# A nanobody against a Bacillaceae IDEAL domain-containing protein

The nanobody covers a surface of this Bacillaceae IDEAL domain-containing protein where a helix lies beside a strand and its flanking loops. Every statement here about structure or binding rests on computation, not experiment.

Target sequence: MDVNGKIIQGEFDRINDEFVLNQVKHFTTQSTLNKDQMDSIYDYLMNHKDEEDGQILTLNEQMLVRLSQEESSQFIEDLNQIRDLYE

Starting nanobody: EVQLVESGGGLVQPGGSLRLSCAASGFTFGPLIDYWVRQAPGKGLEWVSEIKDDGSNPKYPQSVRGRFTISRDNAKNTLYLQMNSLRPEDTAVYYCAKDYVLSVGSLTIRSPVVRGQGTLVTVSS

The predicted pose of the binder on its target:
Amino acid sequence: MDVNGKIIQGEFDRINDEFVLNQVKHFTTQSTLNKDQMDSIYDYLMNHKDEEDGQILTLNEQMLVRLSQEESSQFIEDLNQIRDLYE
Amino acid sequence: EVQLVESGGGLVQPGGSLRLSCAASGFTFGPLIDYWVRQAPGKGLEWVSEIKDDGSNPKYPQSVRGRFTISRDNAKNTLYLQMNSLRPEDTAVYYCAKDYVLSVGSLTIRSPVVRGQGTLVTVSS
Repeated sequence: MDVNGKIIQGEFDRINDEFVLNQVKHFTTQSTLNKDQMDSIYDYLMNHKDEEDGQILTLNEQMLVRLSQEESSQFIEDLNQIRDLYE
Repeated sequence: EVQLVESGGGLVQPGGSLRLSCAASGFTFGPLIDYWVRQAPGKGLEWVSEIKDDGSNPKYPQSVRGRFTISRDNAKNTLYLQMNSLRPEDTAVYYCAKDYVLSVGSLTIRSPVVRGQGTLVTVSS
């Protein structure tokens, strides 16, 4: 099942109960996230949502992507949609 | 709230050695990365070294590799920077710092937490 958020895109795999993250902003990536991993990312972003400098992501251990505070909030909203898909 | 206090700076001749200490109080929960940055007079901040909060995976830029060693003493909650073969260009105010880090699969998220007040290192004849 395809998921197209504001900040991220990917596919939810119902068979394995996993989300395959394919894109962050304009950058292609590939990360397979189970429920615990998804919850960890969500909780981290929620605890840091008020930081004015935002967050720095490293994708595939190579690519740096800066998220503003607003983009981090949009990321949280995208994750909320995906978290409801896990069993 | 975490506070960091640097010490061990001073005046040293070229080729000398110093060991900087960074004592942490007000311990925070969560995965952290500890690091040193420095600011030479009239210049911006330069990353000097970092290490995971369990003492693993030390990293250095080429400007200090082989001369500087970062380490932790978890029992004392203290970060160290051993500086050998010091050069005049190492003259700077040195700061320790901590960032939150979350690593999940191939994704890493990093957020600043705290920086100390700094300790001055002067390398001069």

Numbering runs sequentially along each chain, not by an antibody scheme. In the starting model, the binder's CDR3 pairs its backbone with target I56, T58, N60 and E61, and lays side chains along the target helix from Q37 to H48. Each round mutates the baseline, the best binder so far.

1. The I109→T and R110→Y variant is predicted to be a worse binder than the baseline. Binder I109 rests against target Y44, L45, Q55 and L57, while R110 pairs backbones with target I56. The variant has no reliable pose. A smaller, polar threonine may suit that largely hydrophobic patch poorly, but either mutation could be responsible.

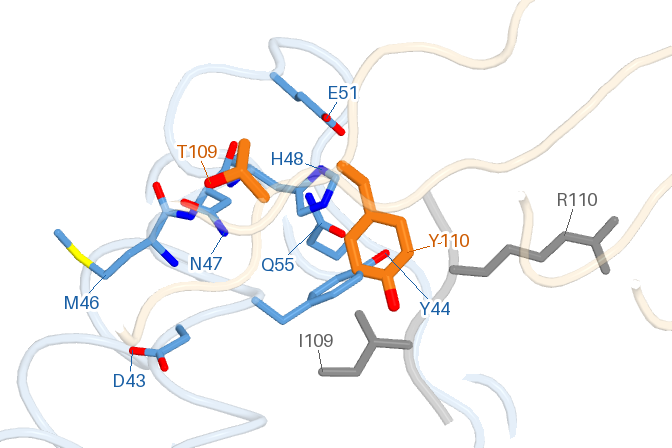
I109→T and R110→Y, overlaid on the earlier pose near target Y44, H48 and Q55, with old side chains gray, new ones orange and target residues blue. Throughout, dashed lines are the polar contacts of just the one model drawn; a bond that most other predictions lack is treated as absent in the text.

2. S111→D is a probable impairment. Binder S111 hydrogen-bonds to target Y44 and Q55, whereas the aspartate variant cannot be placed with confidence. Trading a hydroxyl for a carboxylate removes a hydrogen-bond donor and may bring repulsion from nearby target E51.

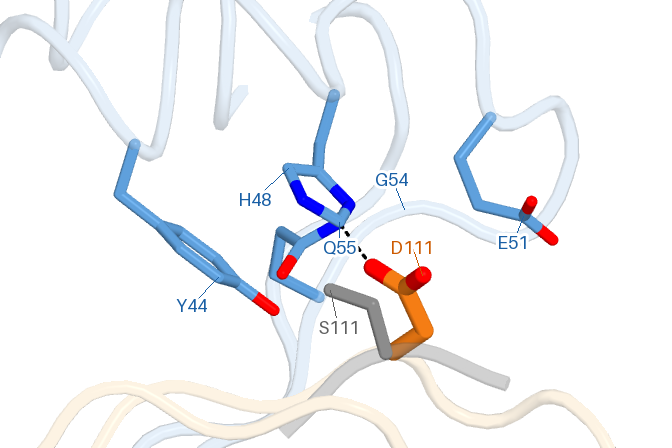
S111→D beside target Y44, E51 and Q55.

3. When L102→R is introduced, predicted binding weakens. Binder L102 lies against I41 and Y44 on the target helix. No dependable pose emerges for the variant, plausibly because this nonpolar patch offers little to offset burying a charge.

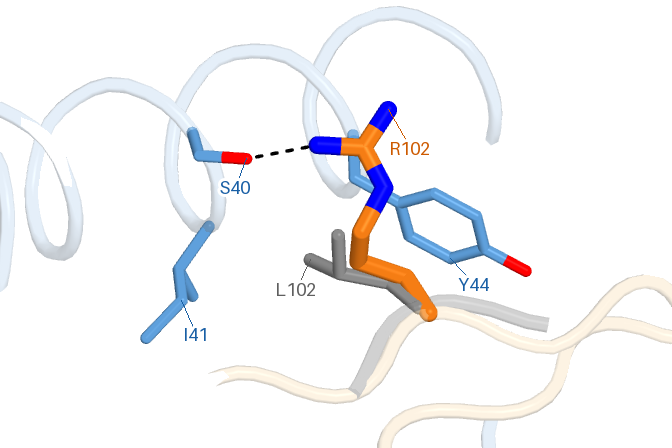
L102→R beside target S40, I41 and Y44.

4. The model estimates that I109→M with P112→R diminishes binding. Binder I109 sits between target Y44 and L57, and P112 only grazes target E51. The new contacts are uncertain. Flexible methionine may fit less snugly, or losing proline may loosen the loop.

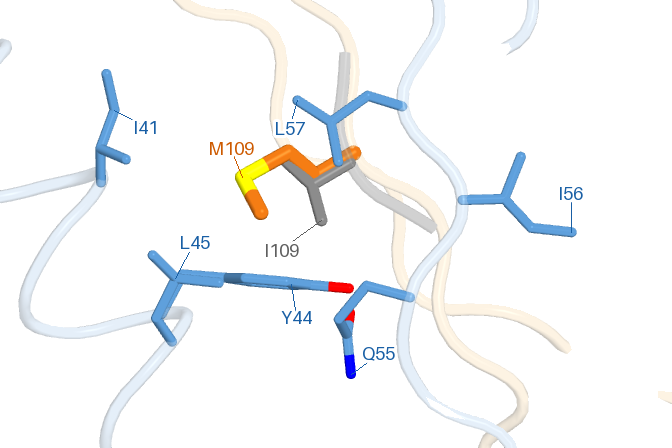
I109→M among target Y44, L45, Q55 and L57.

5. S106→H with T108→W is likely a setback. Binder S106 hydrogen-bonds to target S31 and N60, and T108 pairs backbones with target T58. The variant's placement is unresolved, but either bulky ring could crowd this closely paired stretch.

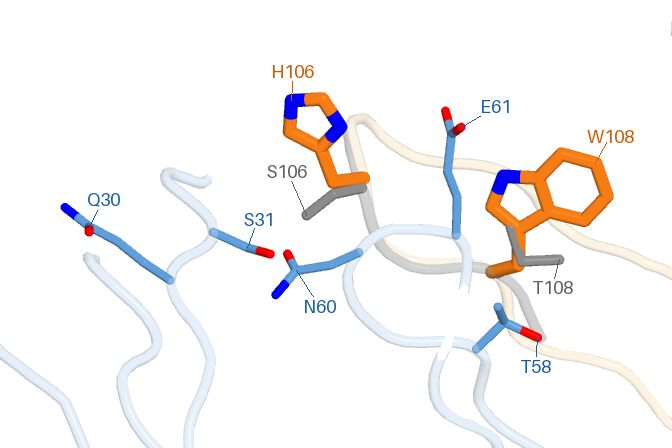
S106→H and T108→W near target S31, T58 and N60.

6. With T108→W and S111→N, modelled association is disfavored relative to the baseline. The bonds from binder T108 to target T58, and from S111 to target Y44 and Q55, cannot be followed without a trustworthy pose. Tryptophan now appears in two losing pairs, although asparagine could also miss the geometry of the serine hydroxyl.

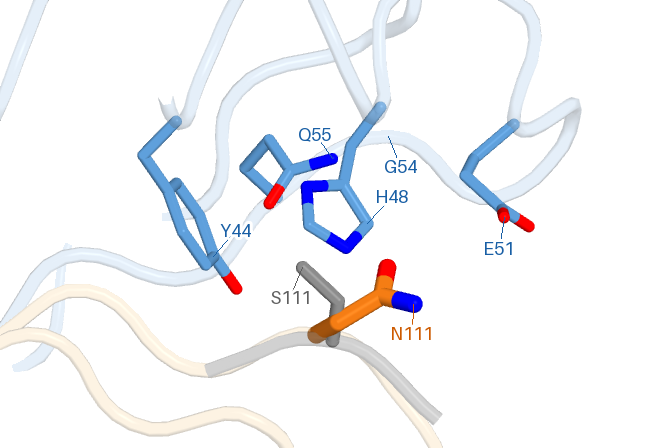
S111→N beside target Y44, H48 and Q55.

7. The V104→N and I109→T variant is expected to bind worse than the baseline. Binder V104 covers target Q37 and I41, and I109 covers the patch around target L45 and L57. No clear pose results. Both mutations make a nonpolar contact polar, which may explain the loss, though their shares are unknown.

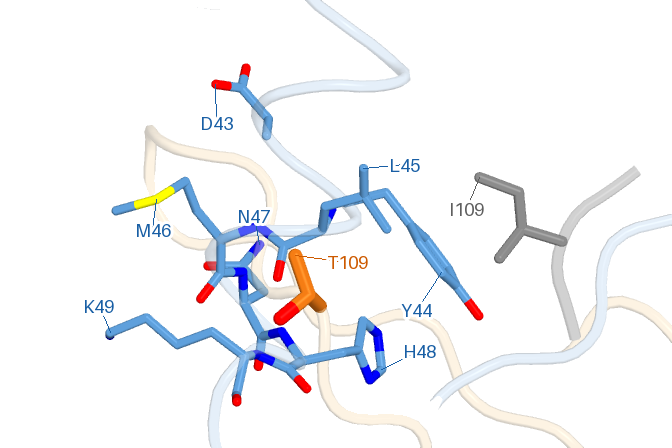
I109→T overlaid on the earlier pose, near target Y44, L45 and H48.

8. S106→D with S111→T is a probable improvement. Binder D106 keeps the hydrogen bond to target S31 and the backbone pairing, but now rests on target N60 without a side-chain bond. Binder T111 still bonds to target Y44 and Q55, loses its backbone bond to Y44, and adds packing against H48, E51 and Q55. Binder L107 shifts from target I41 to L59. Threonine's extra methyl may fill space while preserving the hydroxyl, though this round does not isolate it. Both mutations enter the baseline.

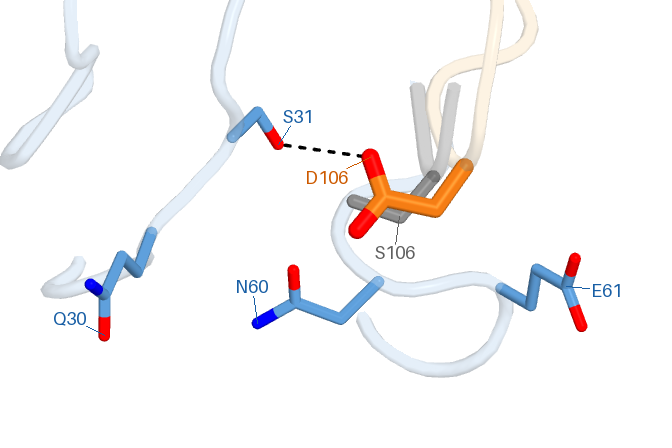
S106→D beside target S31, N60 and E61.

9. When Y100→A is introduced, predicted binding improves greatly. Alanine keeps tyrosine's backbone bond to target Y44 and its contact with Y44 and H48. Elsewhere, binder F29 reaches target N47, the I109 backbone bonds to target Y44, and L107 leaves target L59. The large ring may have kept the binder from settling against the helix. A100 is carried forward.

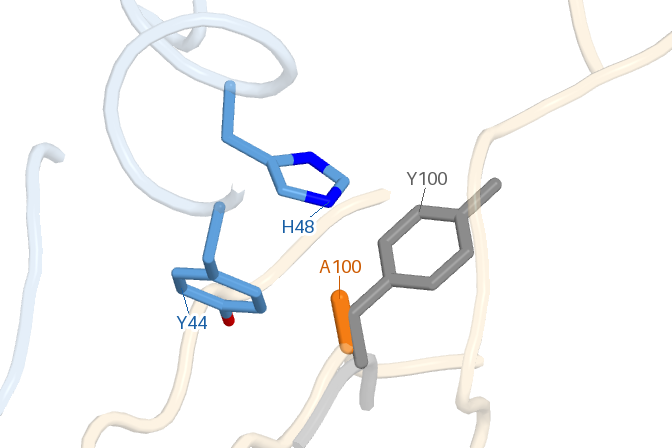
Y100→A beside target Y44 and H48.

10. The model estimates that L107→I leaves binding about the same. Leucine touches target I41, whereas isoleucine touches S31, L33 and L59. One set of packing contacts apparently substitutes for the other, and the baseline keeps L107.

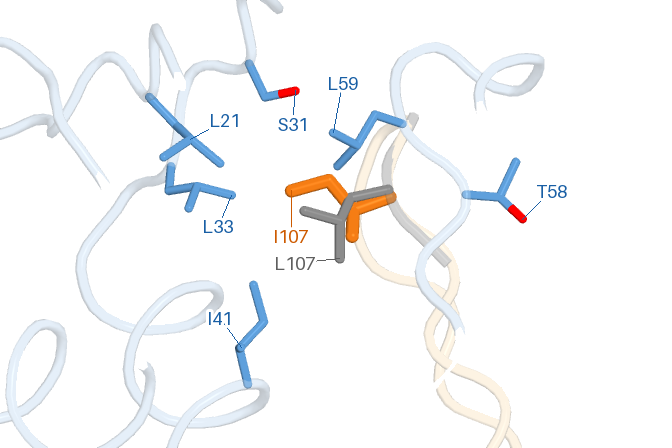
L107→I among target S31, L33, I41 and L59.

11. D106→N is likely a wash. Asparagine retains aspartate's contacts, adds hydrogen bonds to target N60 and the Q30 backbone, and leans on E61. These additions bring no evident gain, and the negative charge seems dispensable. D106 stays.

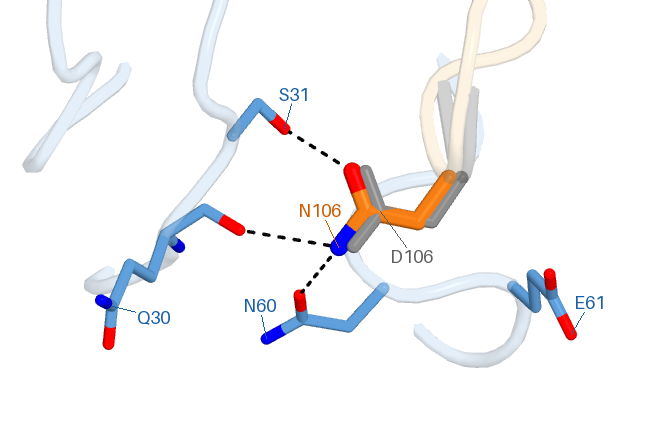
D106→N beside target Q30, S31, N60 and E61.

12. With D106→S and L107→I, computed association is on par with the baseline. Serine bonds to target S31 and N60 but loses the backbone pairing with E61, while isoleucine again meets target S31, L33 and L59. Neither is kept. Since L107→I alone is neutral, serine seems about as suitable as aspartate, which indirectly points to T111 for the gain in round 8.

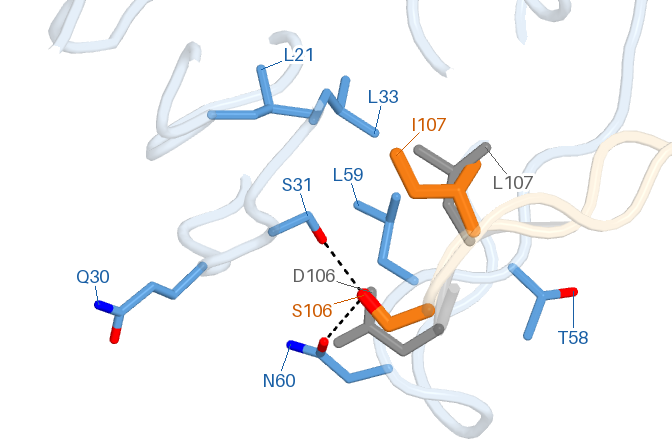
D106→S and L107→I near target S31, L33, L59 and N60.

13. The F29→Y and P112→H variant is predicted to be a better binder than the baseline. In CDR1, Y29 stays against target N47 and gains a backbone hydrogen bond to target H48. Binder H112, like proline, only brushes the target loop at E51 and D53. Binder L102 also reaches target S40, and the T111 backbone regains its bond to target Y44. This suggests a closer fit along the helix, attributable to neither mutation alone. Both are kept.

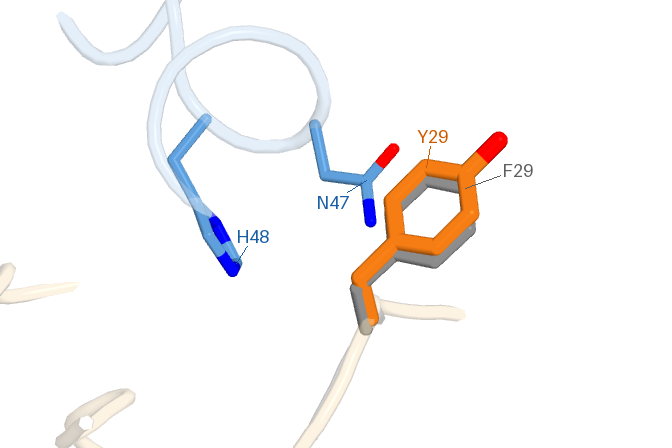
F29→Y beside target N47 and H48.

14. P31→L with L102→Y is a probable impairment, and a large one. Binder position 31 makes no lasting contact either way, and Y102 touches target S40, I41 and Y44 as leucine does. However, the backbones of binder I109 and T111 lose their bonds to target Y44, and A100 leaves target H48, while binder Y29 gains contact with both target residues. The larger ring may disturb the fit around Y44, or losing proline may reshape CDR1. The baseline stands.

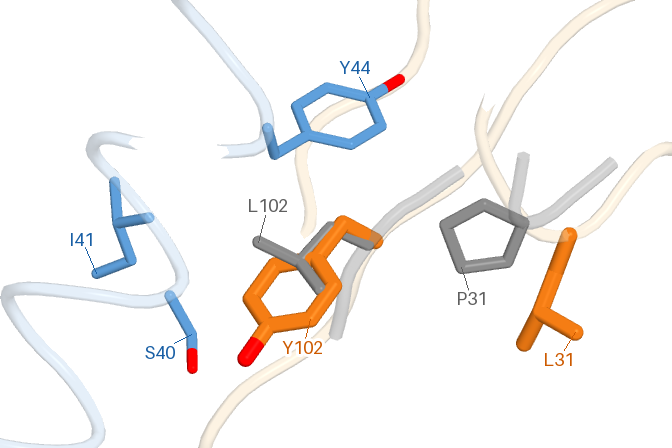
L102→Y and P31→L, with target S40, I41 and Y44.

15. When G105→R and T111→S are introduced, predicted binding weakens sharply. Binder G105 only skims target Q37 and E61, while T111 bonds to target Y44 and Q55 and fits against H48 and E51. The variant cannot be positioned reliably. Serine gives up a methyl and arginine adds bulk, but this pair cannot separate the effects.

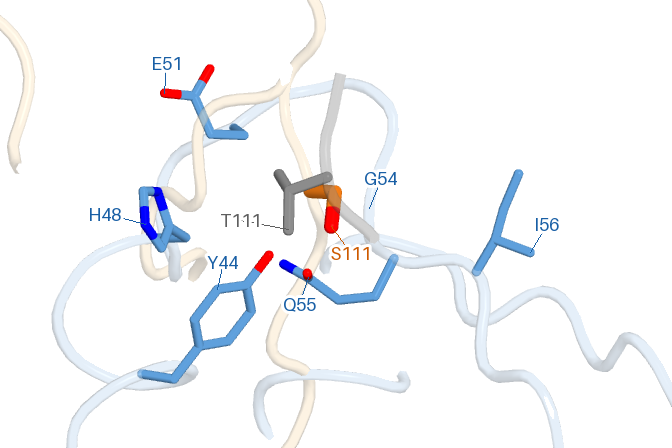
T111→S overlaid on the earlier pose, near target Y44, H48 and Q55.

16. The model estimates that G105→R alone greatly diminishes binding. Arginine finds no stable partner, the pose shifts, and binder L102 loses target S40. This mutation could therefore account for the previous loss by itself. Glycine may permit a turn or a close approach that arginine cannot.

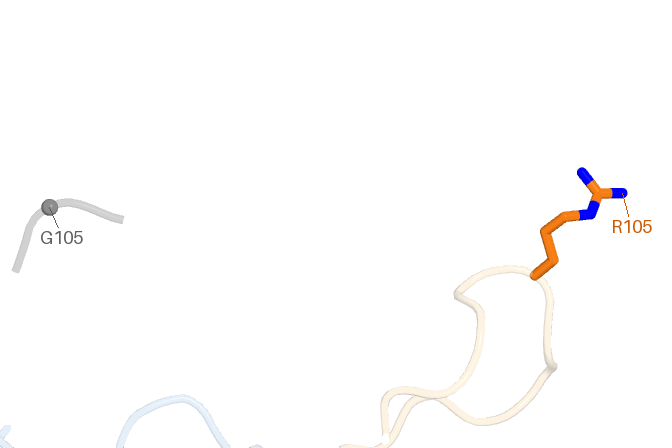
G105→R with the old binder overlaid on the new pose, and no target residue near enough to draw.

17. D106→K with L107→R is likely a major setback. In the baseline, D106 bonds to target S31, N60 and E61, and L107 touches target I41. The variant adopts a different pose, with arginine against target Y44 and lysine scarcely reaching it. Two long, positive side chains seem incompatible with the original fit, though either could dominate.

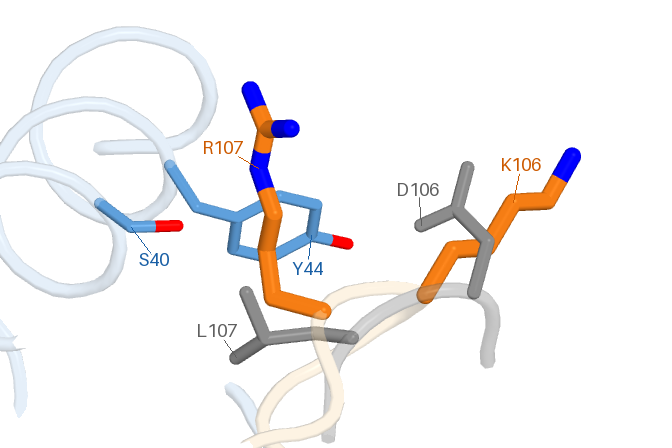
D106→K and L107→R near target S40 and Y44, with the old binder overlaid on the new pose.

The best design comes from round 13. It carries F29→Y, Y100→A, S106→D, S111→T and P112→H, has a confidently modelled interface, and is predicted to bind far better than the start.

Final nanobody: EVQLVESGGGLVQPGGSLRLSCAASGFTYGPLIDYWVRQAPGKGLEWVSEIKDDGSNPKYPQSVRGRFTISRDNAKNTLYLQMNSLRPEDTAVYYCAKDAVLSVGDLTIRTHVVRGQGTLVTVSS

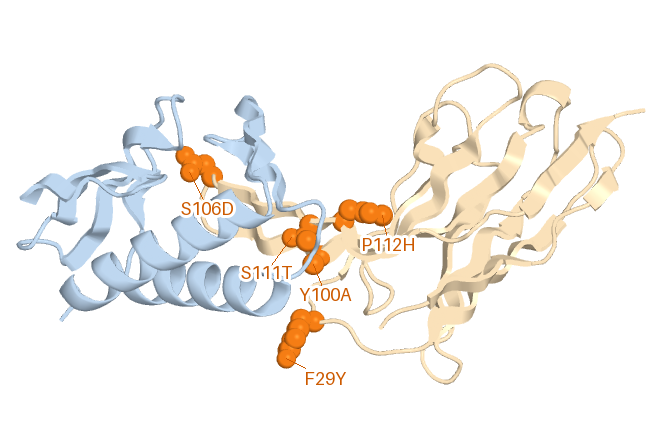
The final complex, with the target pale blue, the binder pale orange and side chains that differ from the start as orange spheres.

The predictions favor a CDR3 whose backbone at 106, 108 and 110 pairs with the target from I56 to E61, while aliphatic side chains at 102, 104, 107 and 109 cover the surface around target I41, Y44 and L57. They favor alanine over tyrosine at binder 100, glycine at 105, and threonine at 111 facing target Y44 and Q55. Binder 106 accepts serine, aspartate or asparagine, 107 accepts leucine or isoleucine, and Y29 and H112 are supported only as a pair.

The predictions argue against arginine at binder 102 or 105 and aspartate at 111. Less directly, paired mutations caution against polar residues at 104 and 109, large rings at 102, 106 and 108, positive charges at 106 and 107, and changes that cost the binder its backbone bonds to target Y44.